Student: The target is a TusA family sulfurtransferase from Alphaproteobacteria: MDLRGLKCPLPALRTRKALAHRTPGATLIVLADDPLARLDIAHLCREGGHALDAVEPLDAGGWRFRIRTRGG

The starting minibinder is: SNYYAAFLKKHGRSEKSLDELFYLIVMDTIYEFVKDIHLKDIKLSEKEIKKLSKKIMKRIRKEAKKWGLEKFFLKKEKYIRKVVLEVLRDQ

The predicted pose of the binder on its target:
Amino acid sequence: MDLRGLKCPLPALRTRKALAHRTPGATLIVLADDPLARLDIAHLCREGGHALDAVEPLDAGGWRFRIRTRGG
Amino acid sequence: SNYYAAFLKKHGRSEKSLDELFYLIVMDTIYEFVKDIHLKDIKLSEKEIKKLSKKIMKRIRKEAKKWGLEKFFLKKEKYIRKVVLEVLRDQ
Repeated sequence: MDLRGLKCPLPALRTRKALAHRTPGATLIVLADDPLARLDIAHLCREGGHALDAVEPLDAGGWRFRIRTRGG
Repeated sequence: SNYYAAFLKKHGRSEKSLDELFYLIVMDTIYEFVKDIHLKDIKLSEKEIKKLSKKIMKRIRKEAKKWGLEKFFLKKEKYIRKVVLEVLRDQ
């Protein structure tokens, strides 16, 4: 899901919504470029018990997050 | 549990760190109200949205005040209200 251009805390809130609809073990890809998105997404993954498998910088700015749902 | 306290211990109390902590509080507080709505795909009327948005704004202020960040809420209140309404209307 592409959340670039959204300002904190919207990228994290949208990501939490998408994770609520995922089956356990599913992968969610998130693109975000708000400076606080890396902090917010890492926090929501920790609180929700989701694995943050990768955070990769994008050429045009921002990051690609690979999230694996833990179910539950 | 004590994530916010650990955050402050690790990152300190600079203006940047307090701003980051404030937005974590905002994100977590909004999520506490909307998680069941999103999970169950509940649709809210405009009357319900306005009532719930006031409740969320009061709780955000209360939580920010607990951590000494009420001035951040007061400074950003208009933007935070816009975010809350946007999240509630995105049903």

How does it sit?

Tutor: Binder helix 2 lies across the target's L13, R16, L39 and H43. Helix 1 reaches the target's H43 and R46, while helix 4 and the tail meet its K7 to L10, R14 and K17. All structures and outcomes here are computed, not measured.

Student: I'm considering ordering I to L at position 30. Does it bind better or worse?

Tutor: Worse, by prediction. Both side chains pack against the target's L13, but the binder's E86 loses its salt bridge to the target's R14, and V83 leaves the target's L10. Leucine's different branching may shift helix 4.

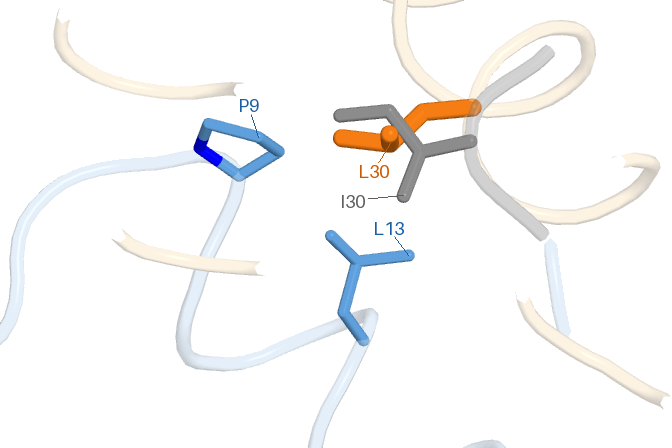
I to L at position 30 near the target's P9 and L13, with the old side chain gray, the new one orange and target residues blue. Here and below, any dashes link polar atoms that lie close in one sampled model; the text counts only contacts that most of the models share.

Student: Suppose we introduce I to P at position 30. What happens?

Tutor: Predicted binding weakens. Proline has no steady hold on the target's L13, and it probably distorts helix 2 as well. We keep I30.

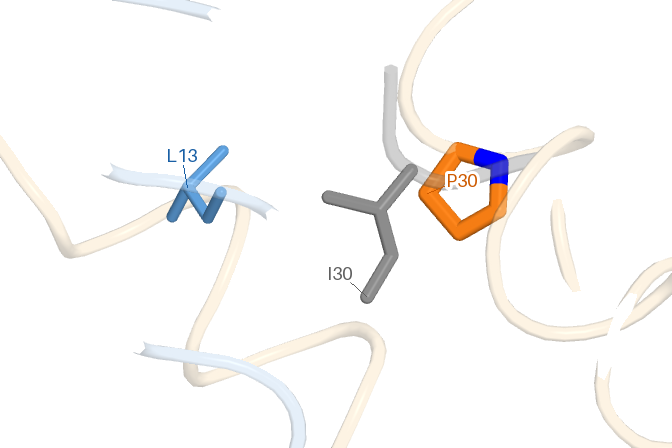
I to P at position 30, beside the target's L13.

Student: Does Y to K at position 31 favour binding?

Tutor: It strongly disfavours binding in the model. Y31 rests against the target's R16, whereas the variant has no reliable placement. Replacing an aromatic ring with a positive charge beside arginine plausibly causes repulsion.

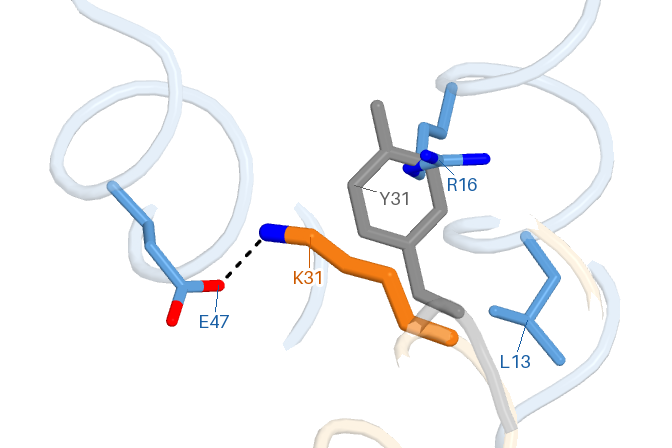
Y to K at position 31, with the target's L13, R16 and E47.

Student: Is Y to F at position 79 with D to E at position 90 better or worse?

Tutor: Much worse, computationally, and the pose is uncertain. Y79 hydrogen-bonds to the target's backbone at K7 and C8, and D90 forms salt bridges with the target's R14 and K17. Phenylalanine lacks the hydroxyl and glutamate moves the charge outward, but this pair cannot separate their effects.

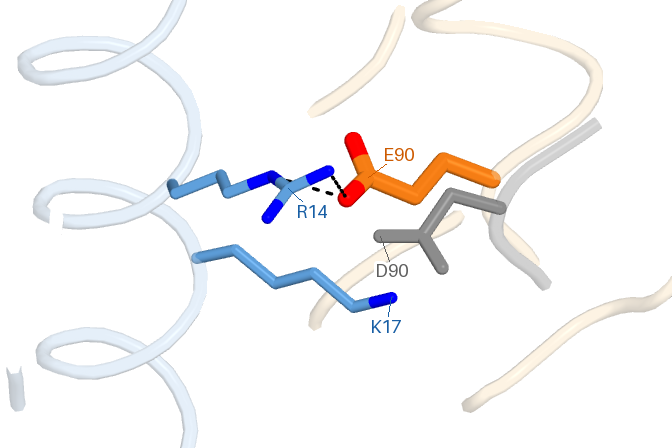
D to E at position 90, with the target's R14 and K17.

Student: Suppose we combine D to Y at position 28 and H to S at position 38?

Tutor: Expected binding falls sharply, with no dependable pose. D28 pairs with the target's R16 and hydrogen-bonds to its H43, while H38 lies against its K17. Losing the charge, the ring or both could be responsible.

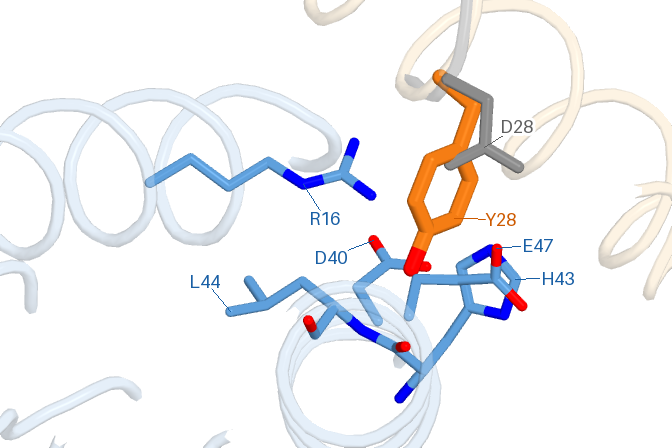
D to Y at position 28, overlaid on the earlier pose, with the target's R16, D40 and H43.

Student: Does L to E at position 24 favour binding?

Tutor: It heavily disfavours predicted binding. L24 nestles against the target's L39, D40 and H43, and the variant cannot be placed confidently. A carboxylate probably fits poorly between a leucine and another acid.

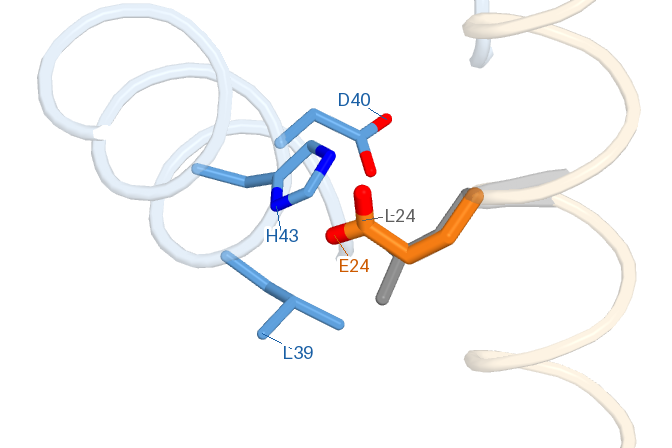
L to E at position 24, overlaid on the earlier pose, with the target's L39, D40 and H43.

Student: Is L to F at position 24 better or worse?

Tutor: Far worse in the model, again without a trustworthy pose. Hydrophobicity alone seems insufficient, as the space beside the target's L39 and H43 may not accommodate a rigid ring.

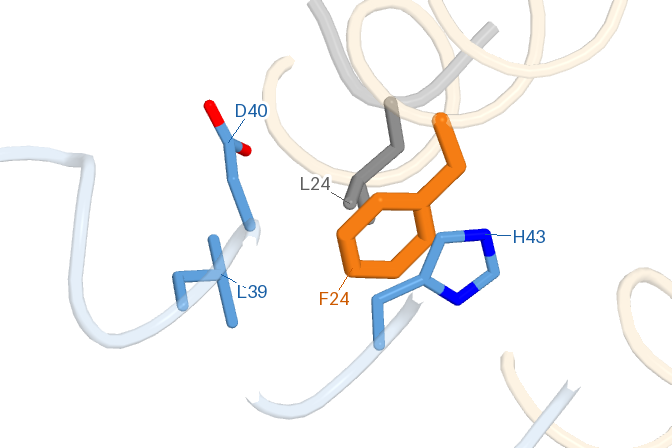
L to F at position 24, with the target's L39, D40 and H43.

Student: What would Y to P at position 3 with E to K at position 20 do?

Tutor: Binding would likely weaken, and the predicted placement is unsure. Y3 contacts the target's H43 and R46, and E20 its L36 and L39. One mutation removes an aromatic ring and the other reverses a charge, so either could matter.

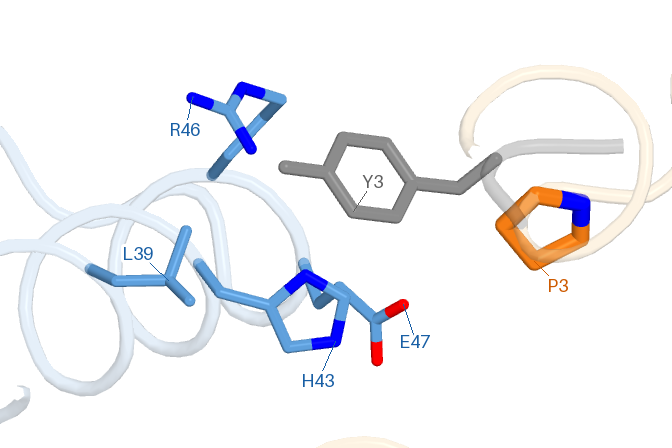
Y to P at position 3, with the target's L39, H43, R46 and E47.

Student: How does Y to K at position 79 affect binding?

Tutor: Unfavourably, by prediction, leaving no settled pose. Lysine presumably cannot reproduce tyrosine's hold on the target's backbone, and it brings positive charge near the target's K7.

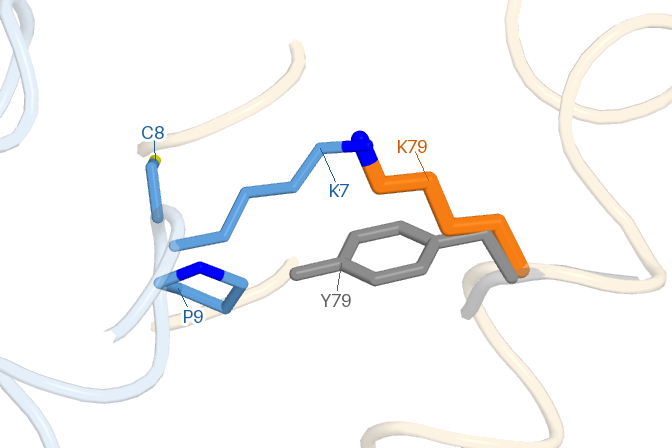
Y to K at position 79, overlaid on the earlier pose, with the target's K7, C8 and P9.

Student: Is Y to A at position 23 better or worse than the starting design?

Tutor: Better; predicted binding improves. Y23 presses on the target's C8, P9 and L36, whereas alanine only grazes C8, L36 and D40. The binder's L39 also leaves the target's A20. Lost contacts don't explain a gain, though the ring may have been crowding the interface. This becomes the best design so far.

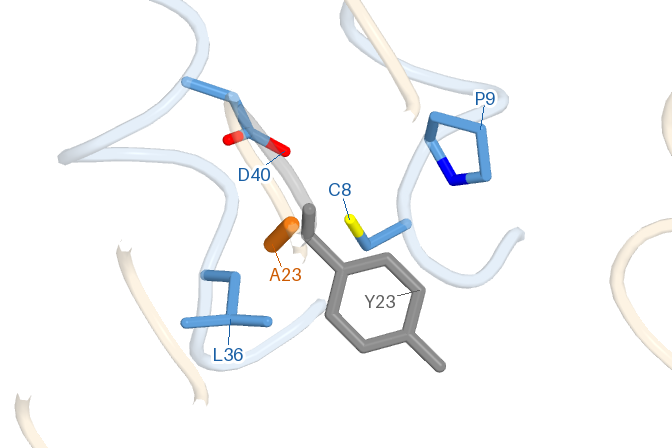
Y to A at position 23, with the target's C8, P9, L36 and D40.

Student: Suppose we add only Y to F at position 79 to that design?

Tutor: Modelled binding weakens. The hydrogen bonds to the target's K7 and C8 backbone disappear, and the ring scarcely reaches them. The hydroxyl appears to anchor this edge, so Y79 stays.

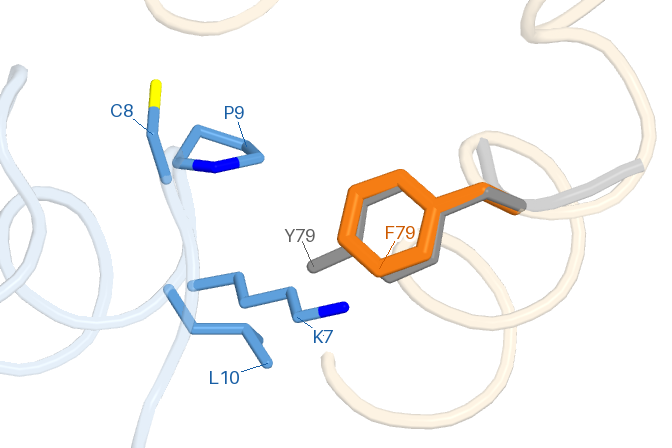
Y to F at position 79, with the target's K7, C8, P9 and L10.

Student: Do Y to F at position 3 and H to W at position 38 together favour binding?

Tutor: They strongly favour predicted binding. F3 keeps tyrosine's packing on the target's H43 and R46. Where histidine's ring covers the target's K17, tryptophan spans L13, R16 and K17, and the binder's L39 regains the target's A20. The broader ring is a plausible cause, but neither mutation is isolated. Both enter the best design so far.

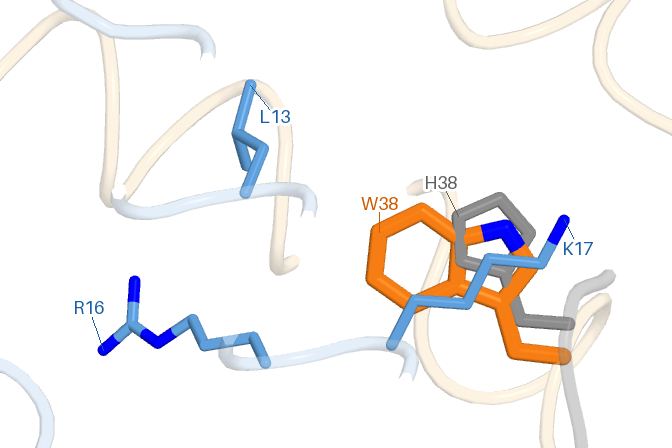
H to W at position 38, with the target's L13, R16 and K17.

Student: Is F to I at position 3 better or worse?

Tutor: Neither; predicted binding is about the same. Isoleucine trades the target's H43 and R46 for E47, suggesting a ring is not essential here. We keep F3.

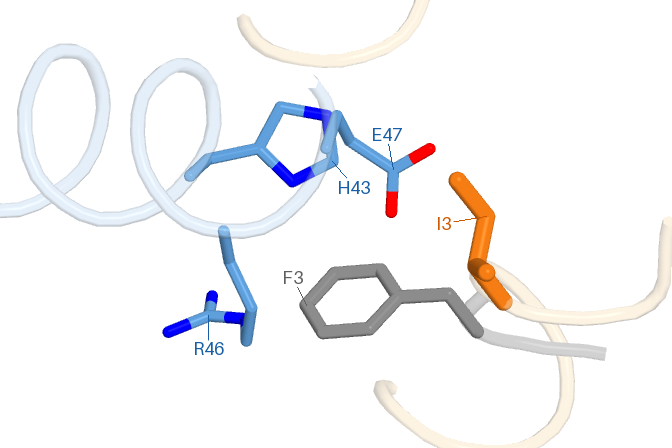
F to I at position 3, with the target's H43, R46 and E47.

Student: Suppose we make F to M at position 3 and Y to K at position 31?

Tutor: Expected binding drops steeply, with no credible pose to preserve the ring contacts at the target's H43, R46 and R16. Lysine at 31 is the likelier cause, given its earlier result alone, though methionine may contribute.

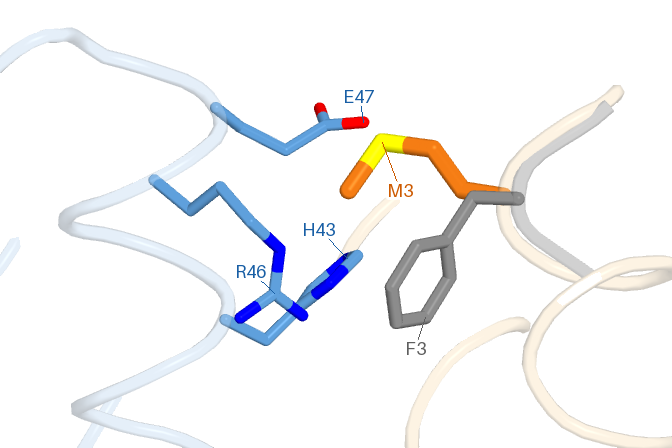
F to M at position 3, with the target's H43, R46 and E47.

Student: Do F to Y at position 3 and L to Y at position 24 favour binding?

Tutor: They greatly disfavour it in the model. The contacts don't show why: Y3 adds a hydrogen bond to the target's R46, and Y24 still meets the target's L39 and H43. The earlier phenylalanine result makes bulk at 24 a suspect, but both positions change.

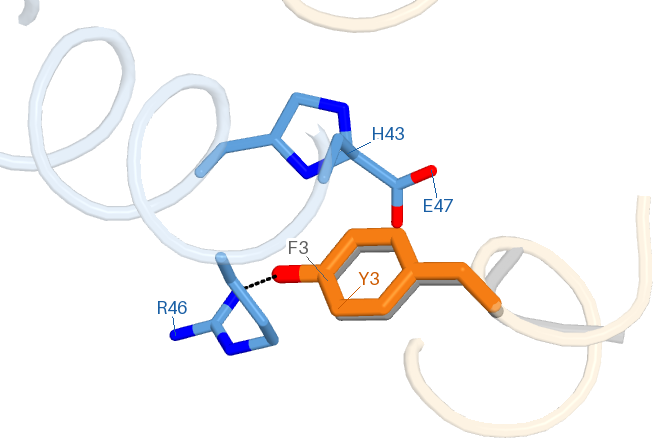
F to Y at position 3, with the target's H43, R46 and E47.

Student: Is M to Q at position 27 better or worse than the best design so far?

Tutor: Better, by prediction, so it is carried forward. Methionine lies against the target's A12, D40 and H43. Glutamine keeps A12 and hydrogen-bonds to the target's R16, so a neutral amide seems to suit this charged neighbourhood.

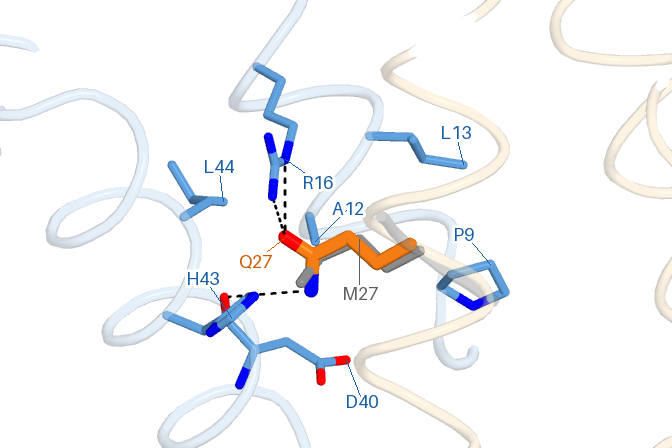
M to Q at position 27, with the target's A12, R16, D40 and H43.

Student: Which design is best overall?

Tutor: The one combining F3, A23, Q27 and W38, which has a confident modelled interface and is predicted to bind far better than the start: SNFYAAFLKKHGRSEKSLDELFALIVQDTIYEFVKDIWLKDIKLSEKEIKKLSKKIMKRIRKEAKKWGLEKFFLKKEKYIRKVVLEVLRDQ

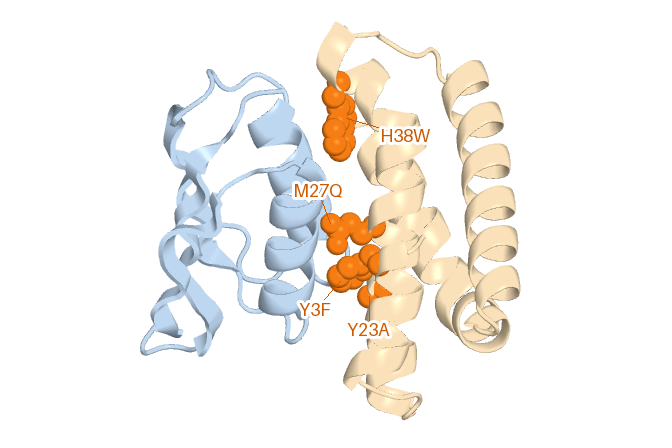
The final complex, with the target pale blue, the binder pale orange and side chains that differ from the start as orange spheres.

Student: What does this target want from a binder?

Tutor: The predictions favour surrounding the target's R16 with the binder's Q27 amide, D28 carboxylate and Y31 and W38 rings. They favour leucine at binder position 24, isoleucine at 30, a small residue at 23 and tyrosine's hydroxyl at 79. The binder's acidic E86 and D90 complement the target's R14 and K17, though their individual contributions are untested, and binder position 3 accepts phenylalanine or isoleucine. The predictions argue against an acid or ring at binder position 24, leucine or proline at 30, and lysine at 31 or 79, beside the target's positive charges.